The target was an anti-sigma factor antagonist from the Pseudonocardiaceae, a family of bacteria. The site lay on a mostly helical face of the protein, where nonpolar side chains mingle with polar groups and several arginines.

The target sequence: MLALSVESHRTGCAVVDVAGELDLTGARKVLEKLDRLIAEGRVRVVLDMSGVSFCGAQAMSVLVRTRARAQREGGWLRLAAVPPHVRRVFVRTDLDRLFPHYPDVASAASGRSVSAPAPRVPEQKSGT

The starting design, a 64-residue helical minibinder: MDEFDEDEERILKRILKYVVEEAGDGSDDPERLKRYFEEAFDVLIDEGNPELLEFFIEIFRENA

The two are predicted to dock like this:
Amino acid sequence: MLALSVESHRTGCAVVDVAGELDLTGARKVLEKLDRLIAEGRVRVVLDMSGVSFCGAQAMSVLVRTRARAQREGGWLRLAAVPPHVRRVFVRTDLDRLFPHYPDVASAASGRSVSAPAPRVPEQKSGT
Amino acid sequence: MDEFDEDEERILKRILKYVVEEAGDGSDDPERLKRYFEEAFDVLIDEGNPELLEFFIEIFRENA
Repeated sequence: MLALSVESHRTGCAVVDVAGELDLTGARKVLEKLDRLIAEGRVRVVLDMSGVSFCGAQAMSVLVRTRARAQREGGWLRLAAVPPHVRRVFVRTDLDRLFPHYPDVASAASGRSVSAPAPRVPEQKSGT
Repeated sequence: MDEFDEDEERILKRILKYVVEEAGDGSDDPERLKRYFEEAFDVLIDEGNPELLEFFIEIFRENA
């Protein structure tokens, strides 16, 4: 069973709250919701995944496809609060390269991610 | 037709491989196998990419 709700964030993006299993049925409900938001001109979207218990292959494919579409429209798709067991699947499938970790909706809305490698101070070249 | 870029296609292949690995890792449960196949098949159908289909068939044969 999957539950979806949509709200506006004060930064102007749409926040889609997802709870339950992202199985075949859930993936299609998410796709339909995201397609509607994009058609309405809401092309900056945070998907709050804090309540997600399972994320299957179709859901991961929908995320890839929808991210590409949002970028074409000049927006973005970001995932907030991906649970550790789902994040492990994202790492195993390399999906985390497309979806940086955002611990909460506020971070995702602002674009402040927590990268897998620790941030480093940029180095200047040796010998100059 | 708008296709996935190179990184997206690579990731879709990794997703399909993950499904086969999960099926092989605990595959004495027919319901789990059925669910994994349904998910992989829907990805292959939605994408309509024969290269992804060939890739899936190849890793499935290797896992058998």

Every structure and binding change described here was computed by a model, and none was measured. Each mutant was compared with the parent sequence, meaning the best design up to that point. The first parent was the starting design, which the model could not place reliably on the target.

Leu12Asp + Val19Met + Glu38Tyr was predicted to be weaker than the parent sequence. Neither design settled into a dependable position, so contacts could not explain the difference. The parent stayed.

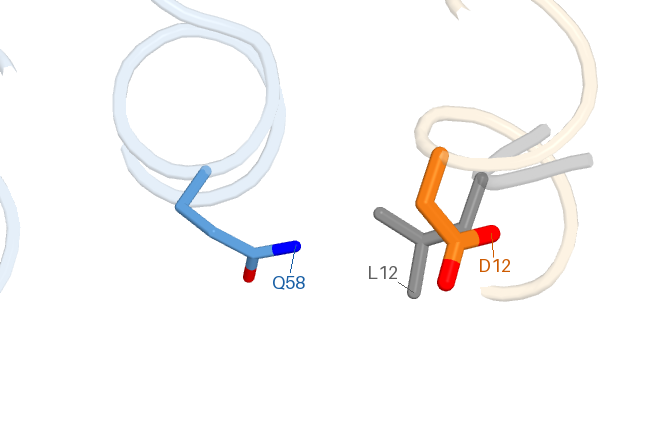
Leu12Asp near target Gln58, with the old binder laid onto the new pose; close-ups show old side chains in gray, new ones in orange and target residues in blue. Throughout, dashed lines are the polar contacts of just the one model drawn; the text counts only contacts that most of the models share.

The Asp2Glu + Leu12Val mutant was expected to bind about as strongly as the parent. These conservative swaps lengthened an acid in the opening loop and shortened a nonpolar side chain in helix 1. Placement remained uncertain, and neither was kept.

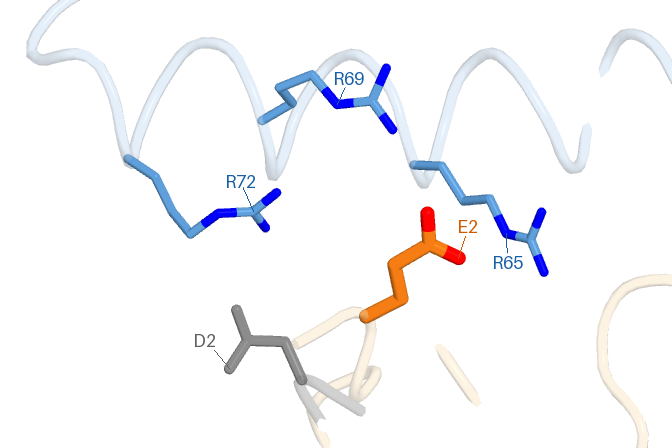
Asp2Glu with target Arg65, Arg69 and Arg72.

With Phe4Trp + Arg10Glu + Ile11Phe + Ile15Leu, the binder's modelled hold was essentially unchanged. Helix 1 did find a place: Phe11 lay against target Ala57, Met60, Thr93 and Leu95, and Leu15 against Ala57 and Thr93, while Trp4 and Glu10 made no consistent contact. That nonpolar pairing brought no overall gain, and the mutant was set aside.

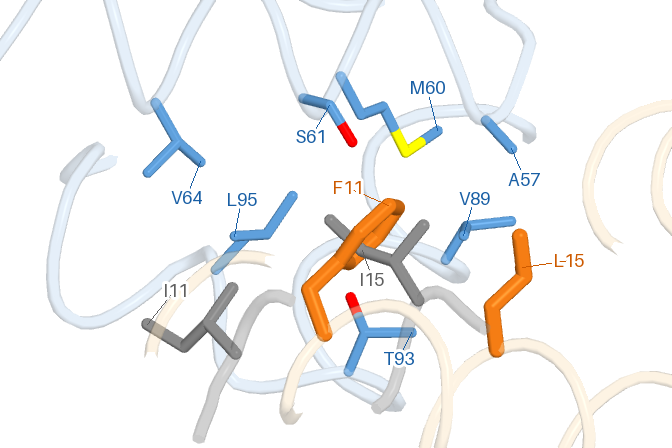
Ile11Phe + Ile15Leu with target Ala57, Met60, Ser61, Val64, Val89, Thr93 and Leu95.

Arg14Lys + Val43Ala came out roughly equivalent to the parent in predicted binding. Lys14, in helix 1, formed a salt bridge with target Asp94 and rested on Thr93, hydrogen bonding to its backbone. The small Ala43, in helix 2, only grazed target Gln58. The starting design remained the parent.

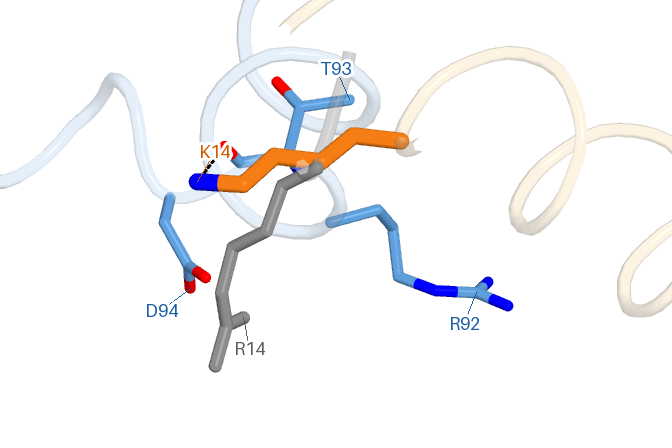
Arg14Lys with target Arg92, Thr93 and Asp94.

The Glu8Trp + Glu47Tyr mutant was expected to bind about as well as the parent. Trading acids for aromatic rings in helices 1 and 2 offered more surface to bury, but the model still found no convincing way to dock the binder. Both mutations were dropped.

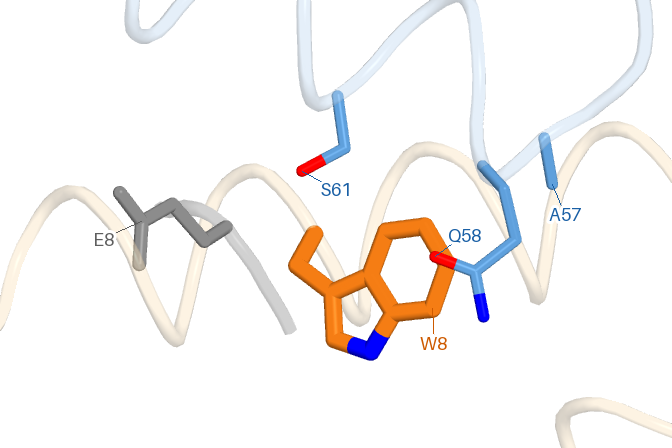
Glu8Trp with target Ala57, Gln58 and Ser61, the old binder laid onto the new pose.

With Ile15Gln + Glu21Asp + Glu38Val, the predicted hold loosened. Gln15 made a nonpolar spot on helix 1 polar, but with no reliable pose before or after, the cause stayed unclear. The parent was retained.

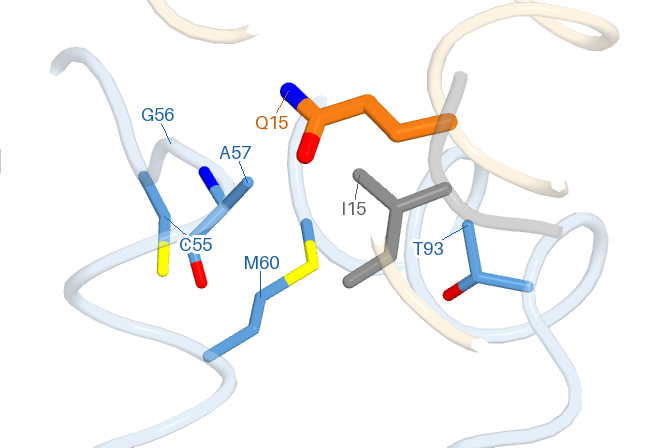
Ile15Gln with target Cys55, Gly56, Ala57, Met60 and Thr93, the old binder laid onto the new pose.

Phe4Tyr + Asp42Phe was predicted to be far stronger than the parent sequence. The binder now had a defined position, with Tyr4 in the opening loop lying against target Arg65 and Ala68, and Phe42 in helix 2 against target Leu24 and Gln58. A ring can cover a leucine or the hydrocarbon stem of an arginine, whereas a buried aspartate pays heavily for shedding water. The two rings plausibly anchored separate parts of the binder, though their shares could not be separated. This mutant became the parent.

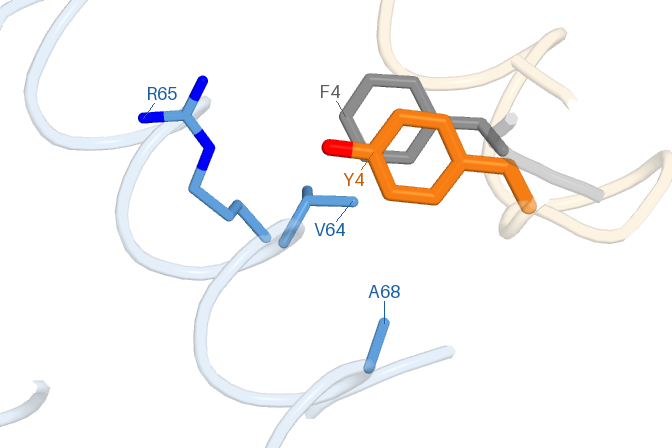
Phe4Tyr with target Val64, Arg65 and Ala68.

The Arg10Leu + Glu39Leu mutant was computed to bind much less strongly, and its position became uncertain. In the parent, Arg10 had formed a salt bridge with target Asp94, despite lying near the like-charged Arg97. Binder Glu39 had touched target Leu24 and Gly56 and hydrogen bonded to the backbone of Ala57 and Gln58. Leucine can make neither polar interaction, which may explain the loss. The mutant was discarded.

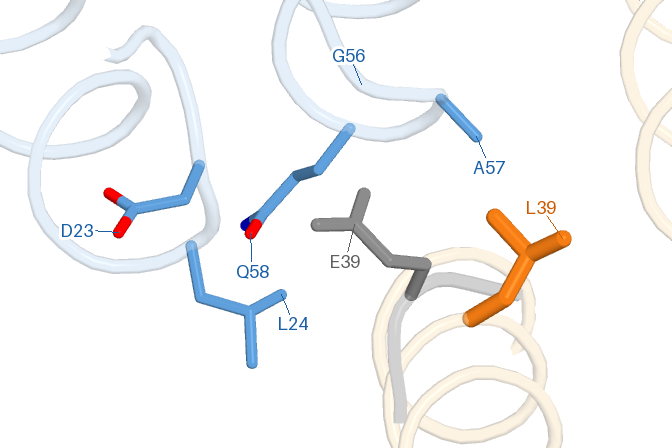
Glu39Leu with target Asp23, Leu24, Gly56, Ala57 and Gln58, the variant laid onto the earlier design's pose.

With Glu3Met + Tyr18Arg, the modelled hold loosened sharply, and no trustworthy pose remained. Glu3 had merely brushed target Arg72, but Tyr18, in helix 1, had covered target Met60, Val89, Arg92 and Thr93. Putting a positive charge on that largely nonpolar patch, beside an arginine, seemed the likelier problem. Neither mutation was kept.

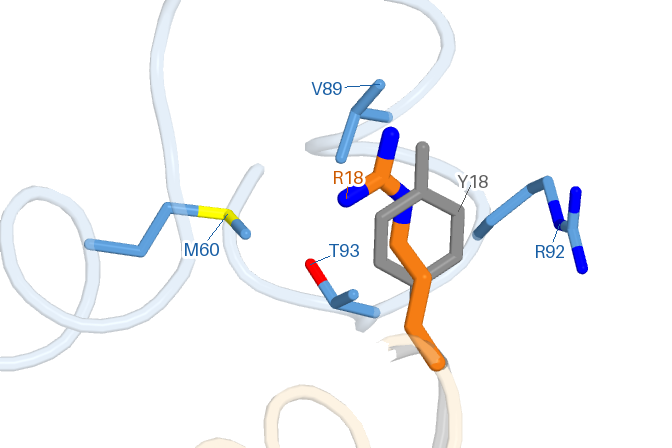
Tyr18Arg with target Met60, Val89, Arg92 and Thr93, the variant laid onto the earlier design's pose.

Asp2Ile + Glu3Lys + Glu39Gln was stronger than the parent in the prediction. Where Asp2 had made no lasting contact, Ile2 leaned on target Arg65 and Arg69, while Lys3 gave up the faint touch on Arg72. Gln39 lost the contact with target Leu24 and the hydrogen bond to Gln58, but kept Gly56 and the bond to the Ala57 backbone. Unlike leucine, an amide could still satisfy that backbone, and it carried no charge to bury. All three mutations went forward together.

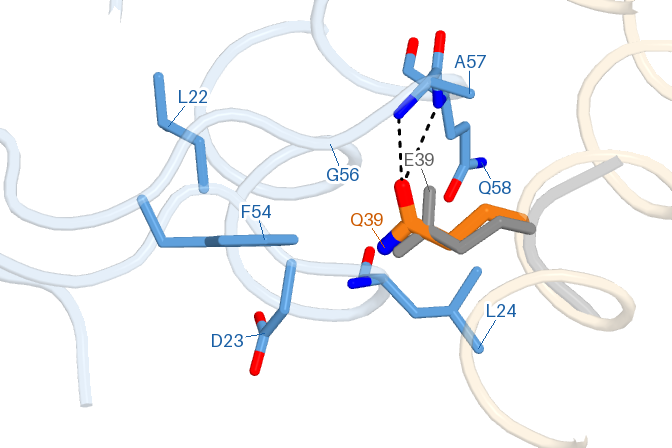
Glu39Gln with target Leu22, Asp23, Leu24, Phe54, Gly56, Ala57 and Gln58.

The Ile2Tyr + Tyr4Trp mutant was expected to bind far less strongly. Position 2 moved from target Arg65 and Arg69 to Ala68 and Arg72, while Trp4 kept Val64 and Arg65 but lost Ala68. Binder Glu47 gained a salt bridge with Arg65, yet Glu8, Leu12 and Phe42 lost their respective contacts with target Leu98, Val64 and Gln58. The bulkier loop may have pried the helices out of place. The parent stayed.

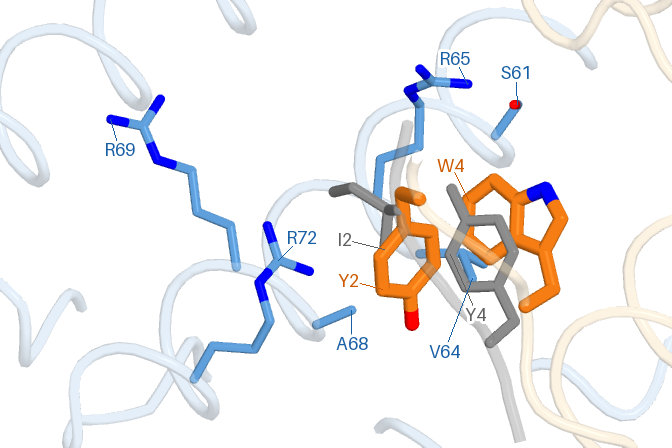
Ile2Tyr + Tyr4Trp with target Ser61, Val64, Arg65, Ala68, Arg69 and Arg72.

With Asp7Leu + Arg14Lys + Asp46Leu, the computed hold stayed about the same. Leu7 settled against target Arg97 and Leu98, where Asp7 had only skimmed Arg97. Lys14 traded a hydrogen bond to the target's Arg92 backbone for a salt bridge with Asp94. In helix 2, Leu46 replaced hydrogen bonds to target Gln58 and Arg65 with packing against Leu31, Ser61, Val62 and Arg65. Other contacts came and went, so gains and losses may have cancelled. The set was not adopted.

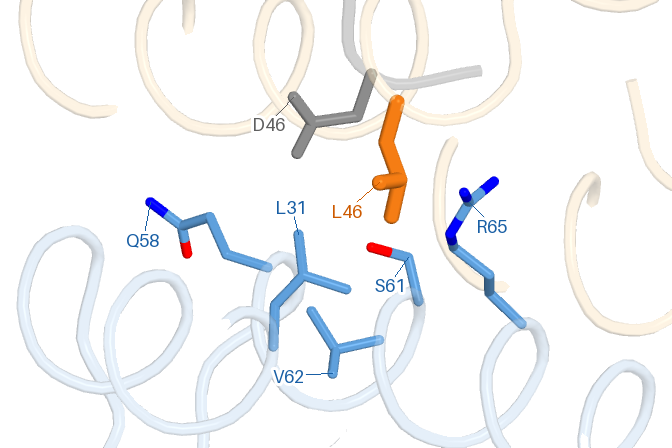
Asp46Leu with target Leu31, Gln58, Ser61, Val62 and Arg65.

Asp7Thr + Glu8Ala + Glu22Asp was predicted to be much weaker than the parent, with no dependable placement. Asp7 had contributed little contact, but Glu8 had lain across target Val64 and Leu98 while pairing with Arg67, and Glu22 had paired with target Arg92. Removing one acid from helix 1 and shortening another probably undermined those salt bridges. The mutations were dropped.

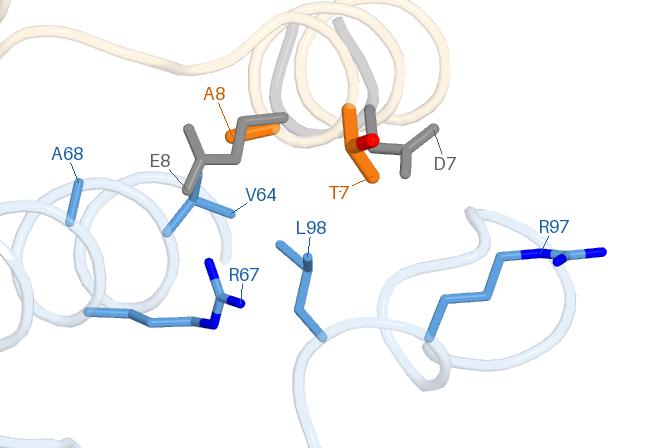
Asp7Thr + Glu8Ala with target Val64, Arg67, Ala68, Arg97 and Leu98.

The Ile11Lys + Glu21Tyr mutant was expected to bind far more weakly, and the model could no longer position it reliably. Ile11 had nestled against target Asp94, Leu95 and Leu98, and Glu21 had formed a salt bridge with target Arg92. Even with Asp94 nearby, lysine looked a poor match for those leucines, and tyrosine could not replace the acid's charge. The parent was retained.

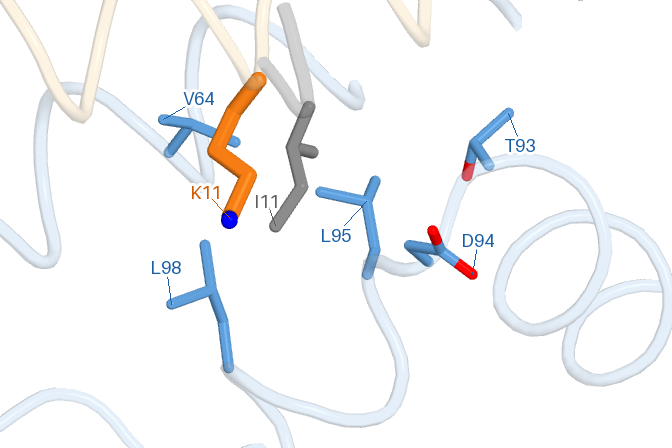
Ile11Lys with target Val64, Thr93, Asp94, Leu95 and Leu98.

With Arg14Lys + Glu21Asp + Phe41Leu + Asp46Leu, the predicted hold tightened. Lys14 again paired with target Asp94, Leu46 covered target Ser61, Val62 and Arg65, and the neighboring Phe42 gained Val62. Position 41 stayed off the interface. Asp21 lost the salt bridge to target Arg92, suggesting that it was dispensable and that Lys11 had been the previous mutant's main trouble. Lys14 and Leu46 had brought no gain alongside Leu7, so the difference lay with positions 7, 21 or 41, for reasons the contacts left unclear. This became the parent.

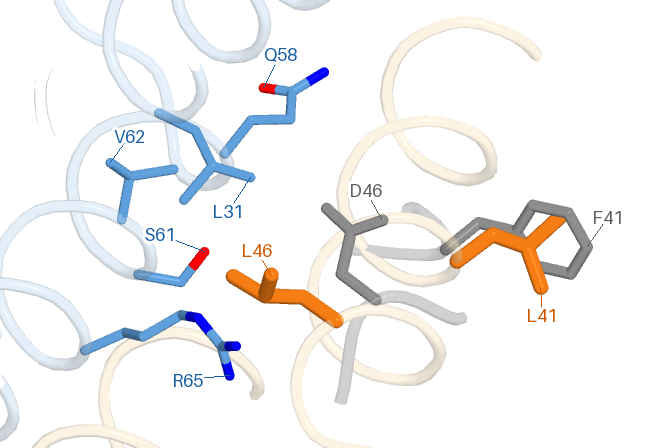
Asp46Leu + Phe41Leu with target Leu31, Gln58, Ser61, Val62 and Arg65.

Lys3Glu + Glu8Pro was far weaker than the parent in the model. Position 3 had little contact to lose, but Pro8 gave up Glu8's hold on target Arg67 and Leu98 and only grazed Ser61. The binder shifted, taking Ile2 off target Arg65 and Tyr4 off Val64 and Arg65. Proline lacks both the charge and a backbone NH, so it may also have distorted helix 1. The mutant was discarded.

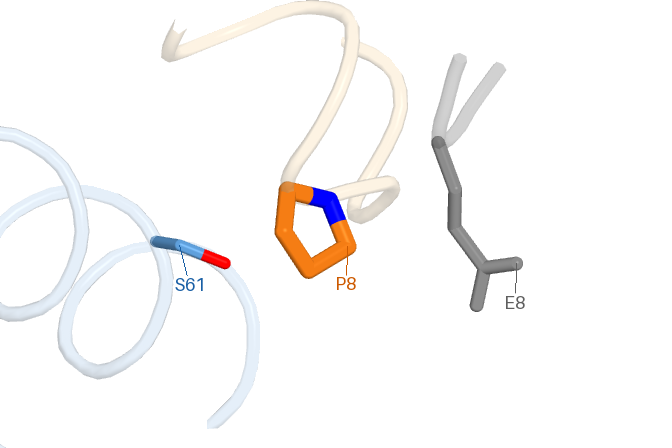
Glu8Pro with target Ser61, the old binder laid onto the new pose.

The Met1Ser + Asp5Thr mutant was predicted to bind more strongly. Neither loop position had touched the target consistently, and afterward Ser1 only brushed target Arg72, although binder Glu8 regained contact with target Val64. These small changes did not clearly explain the gain. Both mutations were carried forward.

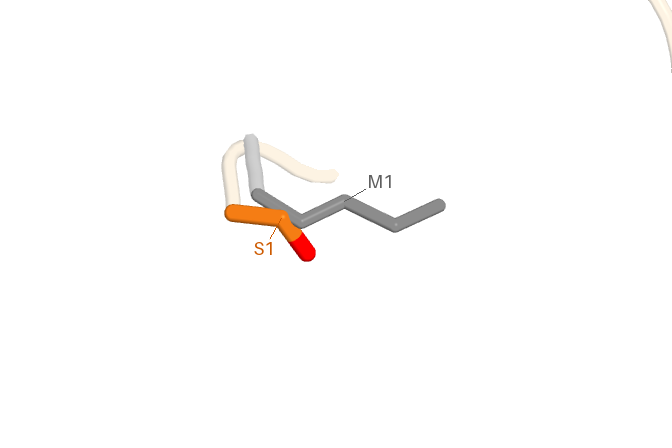
Met1Ser, with no target residue close enough to be drawn.

With Val19Ala + Asp25Glu + Leu53Lys, the expected hold loosened greatly. Position 19 skimmed target Ala57 before and after, and the other two stayed off the interface, so contacts offered no explanation. Losing nonpolar bulk in helices 1 and 3 may have unsettled the binder's own fold. The parent stayed.

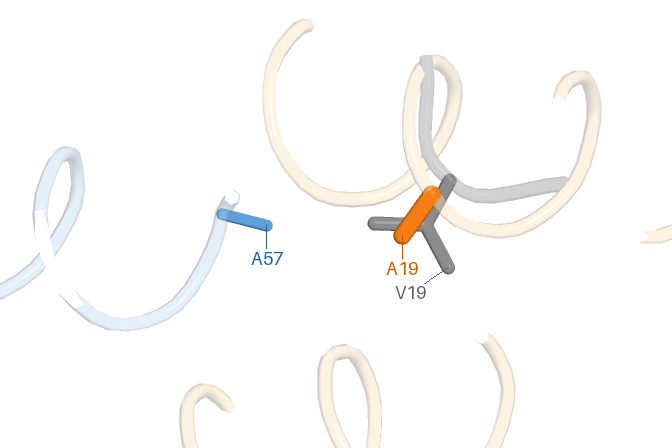
Val19Ala with target Ala57.

Glu8Asp + Leu12Ser was predicted to be weaker than the parent sequence. Asp8 kept target Arg67 and Val64 but no longer reached Leu98. Leu12 had rested on target Ser61 and Val64, whereas Ser12 scarcely met Val64. Despite new contacts from Ile2 and Glu47, binder Tyr4 lost Val64 and Gln39 lost its hydrogen bond to the target's Ala57 backbone. The shorter side chains probably left this surface underfilled, and they were not kept.

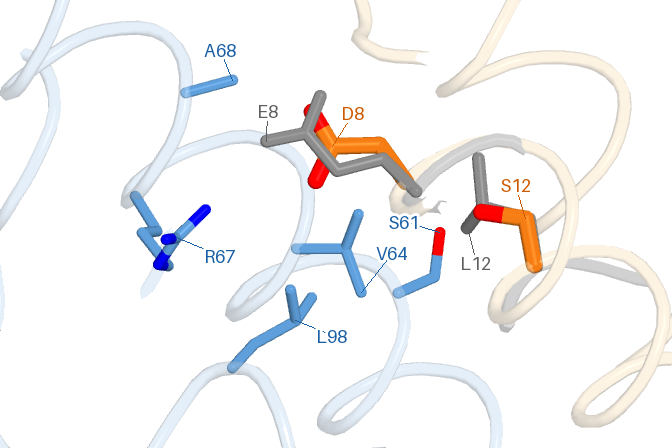
Glu8Asp + Leu12Ser with target Ser61, Val64, Arg67, Ala68 and Leu98.

The best design overall was the Met1Ser + Asp5Thr mutant, which also inherited Asp2Ile, Glu3Lys, Phe4Tyr, Arg14Lys, Glu21Asp, Glu39Gln, Phe41Leu, Asp42Phe and Asp46Leu. It had a confidently modelled interface and was predicted to bind far more strongly than the starting design.

Its sequence: SIKYTEDEERILKKILKYVVDEAGDGSDDPERLKRYFEQALFVLILEGNPELLEFFIEIFRENA

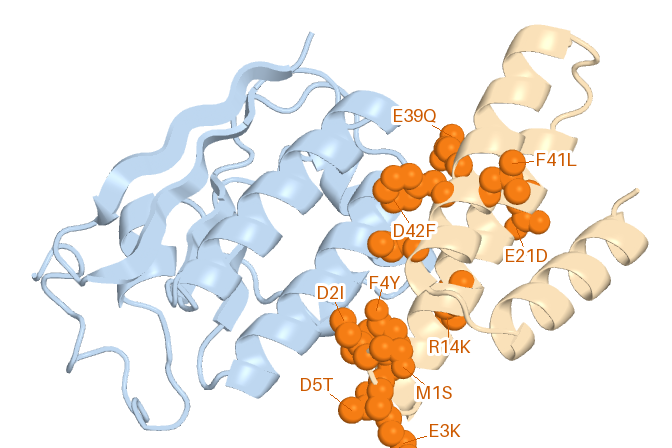
The whole final complex, with the target in pale blue, the binder in pale orange and side chains that differ from the start as orange spheres.

Because the mutations always came in groups, the lessons for single positions were inferences. The predictions favored a nonpolar strip along binder helix 1: Ile11 against target Leu95 and Leu98, Leu12 on Ser61 and Val64, Ile15 on Ala57, Met60 and Thr93, and the Tyr18 ring over Met60, Val89 and Thr93. Complementary charges flanked it, with the long acid Glu8 reaching target Arg67 and a positive side chain at 14 beside target Asp94.

On helix 2, they favored a hydrogen-bonding side chain such as Gln39 at the target's Ala57 backbone, followed by Phe42, Val43 and Leu46 covering the surface from target Leu24 and Gln58 to Ser61, Val62 and Arg65. In the opening loop, Ile2 and Tyr4 suited the area around target Arg65.

The predictions argued against charged or small polar side chains in the nonpolar strip, shortening Glu8 or replacing it with proline, and putting leucines at both 10 and 39. They also disfavored enlarging both loop anchors at once and stripping nonpolar residues that might support the binder's own fold.